# Designing a helical minibinder against a Pseudomonas DUF4440 protein

The site on this DUF4440 domain-containing protein from Pseudomonas posed a problem of mixed chemistry. Its helices and an adjoining strand set leucines and alanines among arginines and acidic residues, so a binder had to cover nonpolar surface while accommodating charges of both signs.

Target sequence: MLNAHVHLASCLERRRCEALLKSDQAELDLLLSPKLVYMHSTGVRDNKNSFLTKLADGSLKYLSLEFSQIGAQASDDSLIVTGLMTAKVLKAGQEKAVSSLFMTVWANEELAGGRRWRLFAHQGCPKV

Starting binder, 64 residues: QERRLSREEVERLLRKLEADFIEAAKDLAKSAKEEGMSPEEYRKVYRLIYRDYVDWYRYILSRA

Backbone model:
Amino acid sequence: MLNAHVHLASCLERRRCEALLKSDQAELDLLLSPKLVYMHSTGVRDNKNSFLTKLADGSLKYLSLEFSQIGAQASDDSLIVTGLMTAKVLKAGQEKAVSSLFMTVWANEELAGGRRWRLFAHQGCPKV
Amino acid sequence: QERRLSREEVERLLRKLEADFIEAAKDLAKSAKEEGMSPEEYRKVYRLIYRDYVDWYRYILSRA
């Protein structure tokens, strides 16, 4: 079962995609690890709080968002996901089309309320 | 300290979680037929998705 985790990864990334597209603060607060390291394809770095703030105040807004080409590999309590992001974003009042490869790390963290998969790390890379 | 959720937020998030799980289960069933997945393979994948769903369901409830 080499690809068993692709279905789990697809479920998690769908949840992330939908939450980002709607700027769903409540869902993102649950989905993002408090230890999140978010590296944008531009070289900008965010933590959980700064990333959520950008979505809340609209300085980063996804007008359309699709994740595809999902690959996944599990190691212990970590899930490494790769994929392609195709998006239209609004930044500084201007629409930009973005196509980026990404790698996410999901961690099955032991926290109050039990274990669950949360986004631990994100690295984007411009698609050449 | 994690943010508390209103009753309305809890209900909305649980409905979304359930809908997402149903769609994931349908996608798995389709893939199992198309790829000739063994019952053992199907069960392993289903358990991963279902466990994630249950863990999230409990967590959302705990934030009410």

All structures and outcomes here were computed, so they are forecasts of binding and not measurements. Each round altered the baseline, meaning the best design up to that point. Every change refers to the binder, which had an N-terminal loop followed by two helices.

## 1. p.Leu48Phe and p.Tyr59Arg

With p.Leu48Phe and p.Tyr59Arg, both in helix 2, the design ranked far lower and was dropped. Phe48 extended its packing from the target's Ala4 to His5 and Leu8. Arg59 gave up the tyrosine's contact with target Leu30 and put a positive charge near Arg116 and Arg118. Repulsion was a plausible cause, although the two changes were not separated.

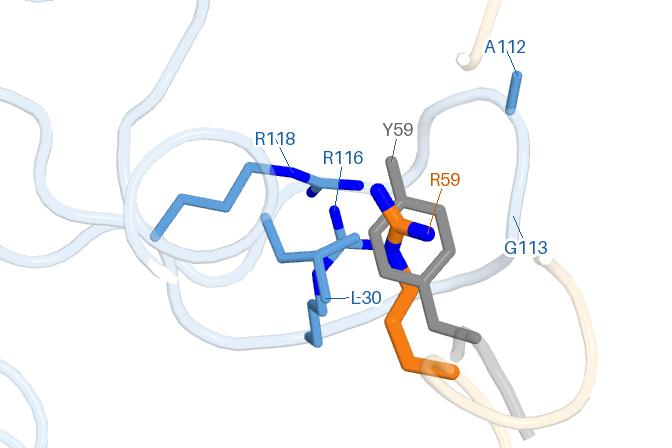
The p.Tyr59Arg change near target Leu30, Arg116 and Arg118, with the old side chain gray, the new one orange and target residues blue. The close-ups each come from a single predicted structure, whose polar contacts are dashed; the description keeps to bonds found in a majority of the models.

## 2. p.Leu5Trp

The loop change p.Leu5Trp lowered computed binding, so the baseline stayed. Leucine had only grazed the target's Ala26 and Leu30, whereas tryptophan rested against Ala26 and Asp29. Binder Glu2 lost its salt bridge to target Arg118, suggesting that the large ring disturbed the loop.

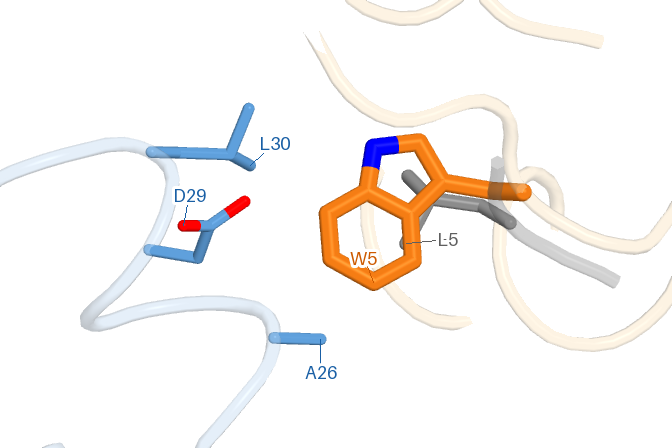
The p.Leu5Trp change beside target Ala26, Asp29 and Leu30.

## 3. p.Arg3Gln and p.Leu13Met

Combining p.Arg3Gln in the loop with p.Leu13Met in helix 1 gave a design predicted to bind far more weakly, and neither was kept. Position 3 made little contact before or after. Met13 spread from the target's Glu27 onto Ala26 and Leu30, while binder Lys16 lost its salt bridge to Glu27. Wider contact had not ensured a better design, but either change could have been responsible.

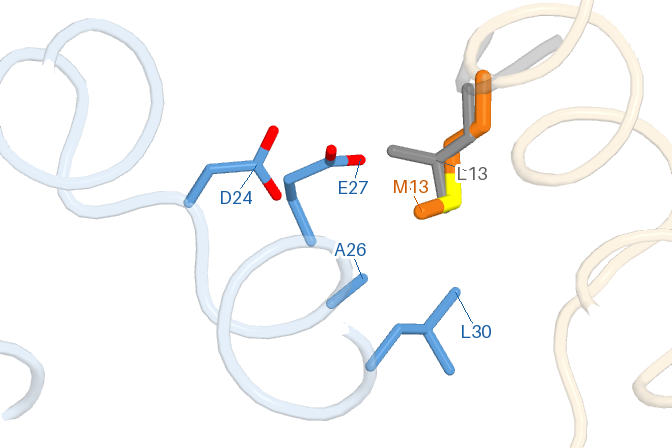
The p.Leu13Met change against target Ala26, Glu27 and Leu30.

## 4. p.Trp56Thr

After p.Trp56Thr in helix 2, the design ranked higher and became the baseline. Tryptophan had lain against the target's Arg15, Leu30 and Leu31, while threonine only brushed that area. Elsewhere, binder Asp20 met target Arg15, binder Ala24 met target Cys11, and binder Asp52 hydrogen-bonded to the backbone of target Trp117. Removing the bulky ring may have let both helices settle more favorably.

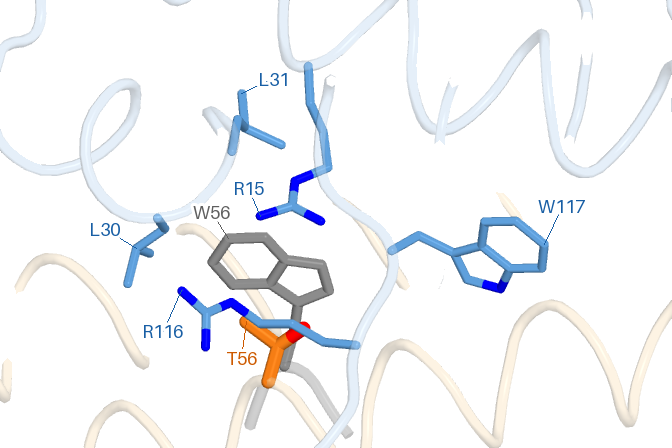
The p.Trp56Thr change near target Arg15, Leu30 and Leu31.

## 5. p.Glu23Gln

Computed binding held about level with p.Glu23Gln in helix 1, and the baseline stood. Glutamate had rested on the target's Arg14, which the neutral glutamine scarcely reached. Neither that contact nor the charge appeared essential.

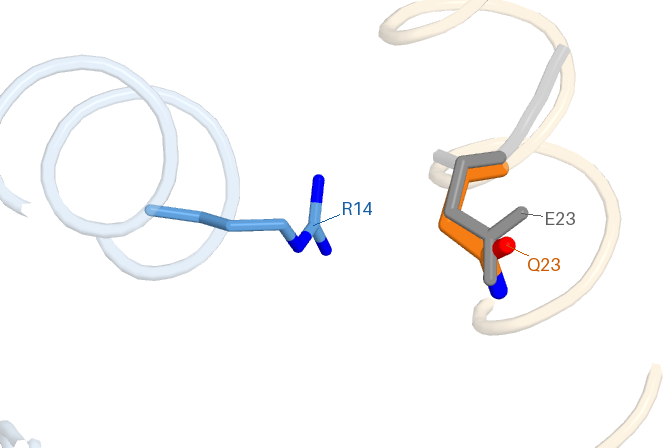
The p.Glu23Gln change beside target Arg14.

## 6. p.Asp20Tyr

The helix 1 change p.Asp20Tyr left the ranking essentially unchanged and was not adopted. Aspartate had touched the target's Arg15 and made a backbone hydrogen bond with Arg14, but sat near the like charges of Glu18 and Glu27. Tyrosine removed that conflict and lay across Arg14, Arg15 and Glu18. Losing the hydrogen bond, along with binder Lys16's bridge to target Glu27, may have offset any gain.

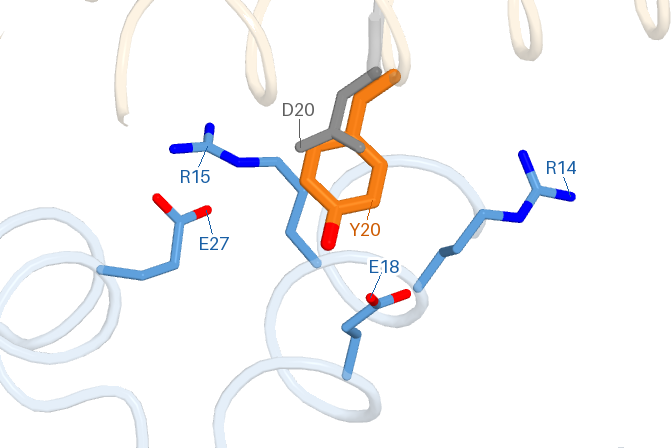
The p.Asp20Tyr change among target Arg14, Arg15, Glu18 and Glu27.

## 7. p.Arg12Glu and p.Lys16His

Together, p.Arg12Glu and p.Lys16His in helix 1 sent computed binding sharply down, and both were discarded. Arg12 had formed a salt bridge with the target's Asp24, and Lys16 with its Glu18 and Glu27. Glu12 found no stable partner, and the shorter, mostly neutral His16 made only glancing contact. This acidic patch probably needed positive charge opposite it, though each residue's share was unknown.

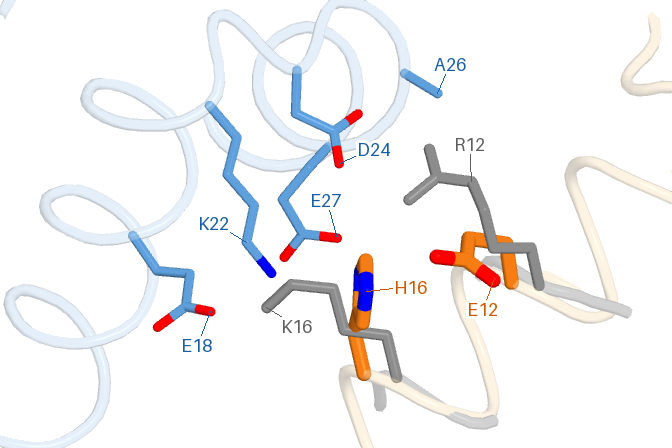
The p.Lys16His and p.Arg12Glu changes facing target Glu18, Asp24 and Glu27.

## 8. p.Glu35Lys and p.Val45Thr

With p.Glu35Lys in helix 1 and p.Val45Thr in helix 2, the design ranked about the same, leaving the baseline in place. Position 35 traded contact with the target's Leu2 for a faint touch on Met1. Threonine, close to valine in shape, preserved the packing against target Ala4 and His7, so shape may have mattered more there than polarity.

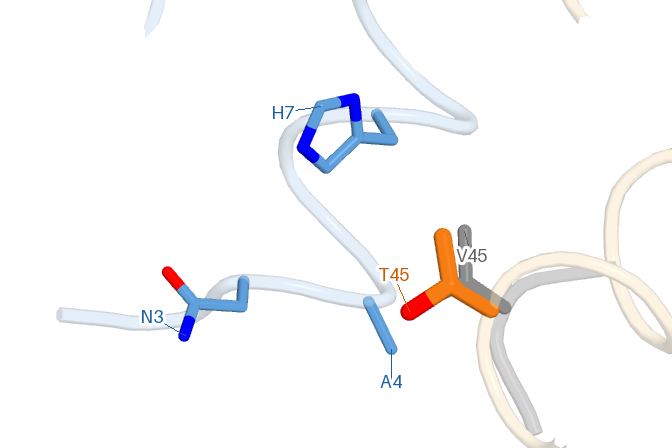
The p.Val45Thr change against target Ala4 and His7.

## 9. p.Asp20Thr and p.Asp55Phe

The design carrying p.Asp20Thr in helix 1 and p.Asp55Phe in helix 2 was predicted to bind much more weakly and was set aside. Thr20 still touched the target's Arg15 but lacked the backbone hydrogen bond to Arg14, and Phe55 touched target Arg115 as aspartate had. Binder Lys16, Leu48 and Ile49 also lost contacts. Removing an acid beside Arg115 may have hurt, as may threonine's modest helix propensity.

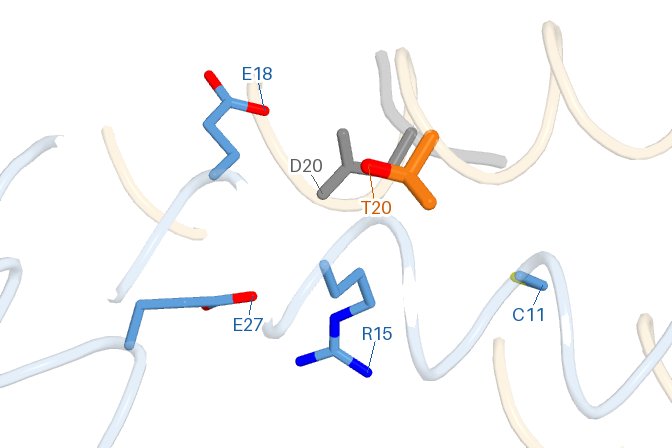
The p.Asp20Thr change near target Arg15, Glu18 and Glu27.

## 10. p.Glu9Asp and p.Arg12Tyr

Introducing p.Glu9Asp and p.Arg12Tyr into helix 1 made little difference to computed binding, and neither went forward. Both acids at position 9 merely grazed the target's Ala26. Tyr12 replaced the salt bridge to target Asp24 with a hydrogen bond and packed against Asp24 and Ala26. A neutral donor could apparently stand in for arginine.

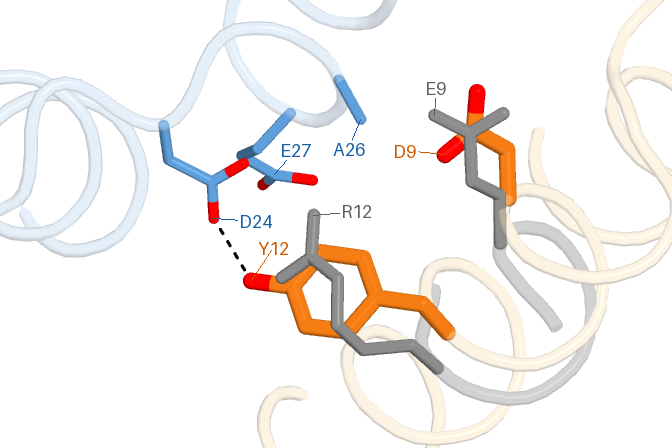
The p.Arg12Tyr and p.Glu9Asp changes near target Asp24 and Ala26.

## 11. p.Arg12Tyr and p.Leu13Asn

Pairing p.Arg12Tyr with p.Leu13Asn in helix 1 made the design rank far lower, so the baseline remained. Tyr12 again hydrogen-bonded to the target's Asp24. Asn13 kept leucine's contact with target Leu30 but lost Ala26, and binder Lys16's bridge to target Glu27 disappeared. Since tyrosine had been tolerated in round 10, the likelier cause was a polar asparagine facing nonpolar surface.

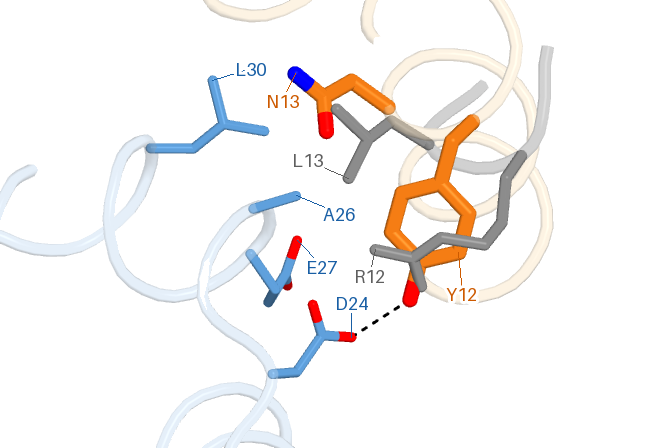
The p.Leu13Asn and p.Arg12Tyr changes beside target Asp24, Ala26 and Leu30.

## 12. p.Glu41Asp

The ranking hardly moved with p.Glu41Asp in helix 2, which was not retained. Neither acid held a lasting contact with the target, consistent with a position at the margin of the interface.

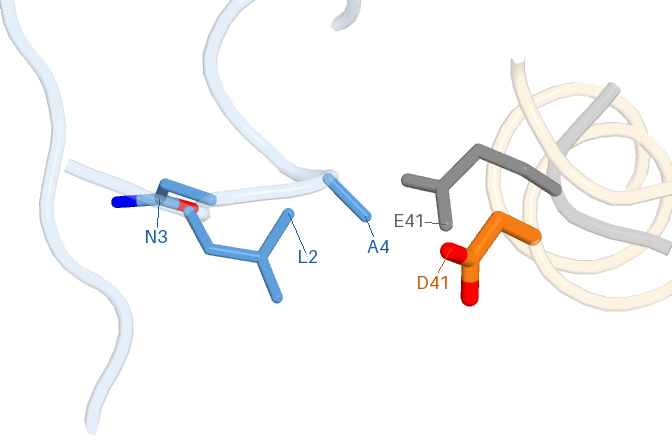
The p.Glu41Asp change near target Leu2, Asn3 and Ala4.

## 13. p.Ile49Leu and p.Tyr59Asp

The helix 2 pair p.Ile49Leu and p.Tyr59Asp was predicted to bind more tightly, and both joined Thr56 in the baseline. Isoleucine had packed against the target's Cys11, whereas leucine only skimmed His7, Leu8 and Cys11. Asp59 gave up target Leu30 but formed salt bridges with Arg116 and Arg118. Binder Arg3 also engaged target Ala26 and Asp29, while binder Lys16 let go of target Glu27.

Charge complementarity at position 59 would fit both this result and round 1, though neither round isolated it.

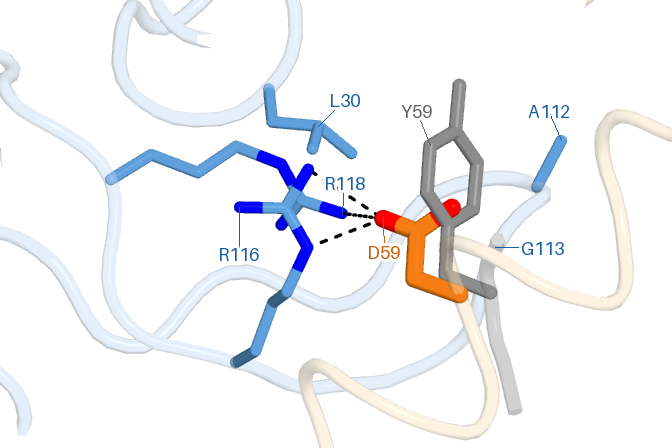
The p.Tyr59Asp change near target Gly113, Arg116 and Arg118.

## 14. p.Asp20Ala

Computed binding stayed about the same with p.Asp20Ala in helix 1, and the baseline was unchanged. Alanine kept the contact with the target's Arg15 without placing a charge near Glu18 and Glu27. Binder Glu23 gained a salt bridge to target Arg14 as binder Asp52 lost its bridge to target Arg15, effects that may have balanced.

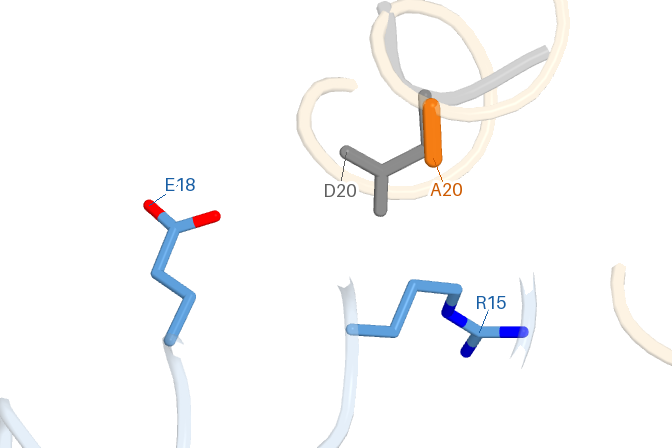
The p.Asp20Ala change beside target Arg15 and Glu18.

## 15. p.Glu23Gln

On the updated baseline, p.Glu23Gln ranked about level and was again left out. This time glutamine rested on the target's Arg14, where glutamate had made only slight contact. The reversal from round 5 suggested that this contact carried little weight.

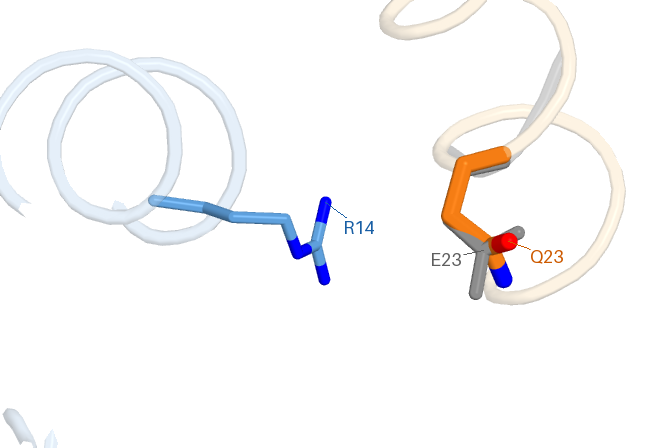
The p.Glu23Gln change next to target Arg14.

## 16. p.Leu5Arg and p.Leu13Phe

With p.Leu5Arg in the loop and p.Leu13Phe in helix 1, computed binding fell steeply, and both were rejected. Arg5 hydrogen-bonded to the backbone of the target's Ala26, which leucine had only brushed, but binder Arg3 lost its hold on target Ala26 and Asp29. Phe13 kept target Ala26 and Glu27 while losing Leu30. Either a displaced loop or a poorly fitting ring could have accounted for the drop.

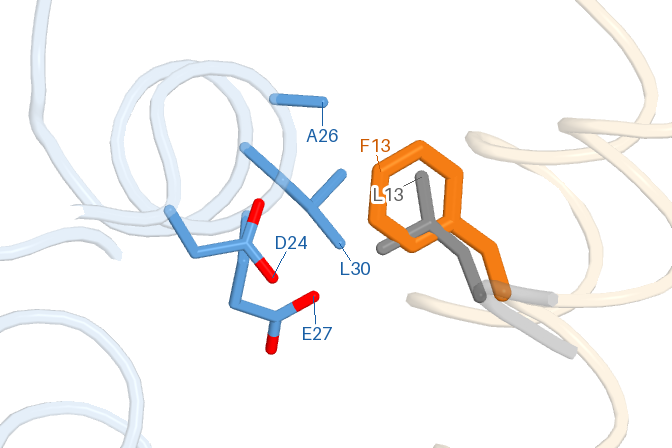
The p.Leu13Phe change near target Ala26, Glu27 and Leu30.

## What the predictions favored

The best design came from round 13 and carried p.Ile49Leu, p.Trp56Thr and p.Tyr59Asp. It ranked far higher than the start, and its interface was predicted with confidence.

Final sequence: QERRLSREEVERLLRKLEADFIEAAKDLAKSAKEEGMSPEEYRKVYRLLYRDYVDTYRDILSRA

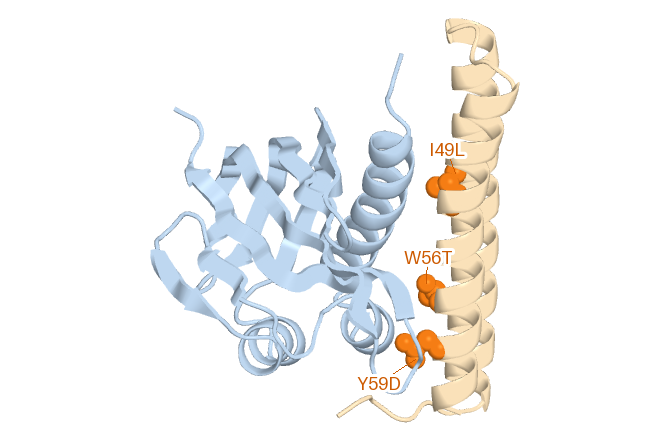
The final complex, with the target pale blue, the binder pale orange and the side chains that differ from the start as orange spheres.

On helix 2, the predictions favored acids facing the target's arginines: Asp52 at Arg15, Asp55 beside Arg115, and Asp59 at Arg116 and Arg118. They also preferred threonine to tryptophan at binder position 56, the only gain traced to a single change. Binder Val45 and Leu48 covered target Ala4, with threonine tolerated at 45.

On helix 1, they favored arginine or a donor such as tyrosine at position 12 for target Asp24, and lysine at 16 for target Glu18. Lys16's bridge to Glu27 appeared dispensable. Binder Leu13 suited target Ala26, Glu27 and Leu30, since every design replacing it ranked far lower, although each carried a second change. Binder Asp27 paired with target Arg14 but was never varied, while positions 20, 23 and 41 allowed some latitude.

The predictions argued against tryptophan at binder positions 5 and 56. On the weaker evidence of paired changes, they also disfavored positive charge at 59, an aromatic ring at 55, and removing both basic residues opposite the target's acidic patch.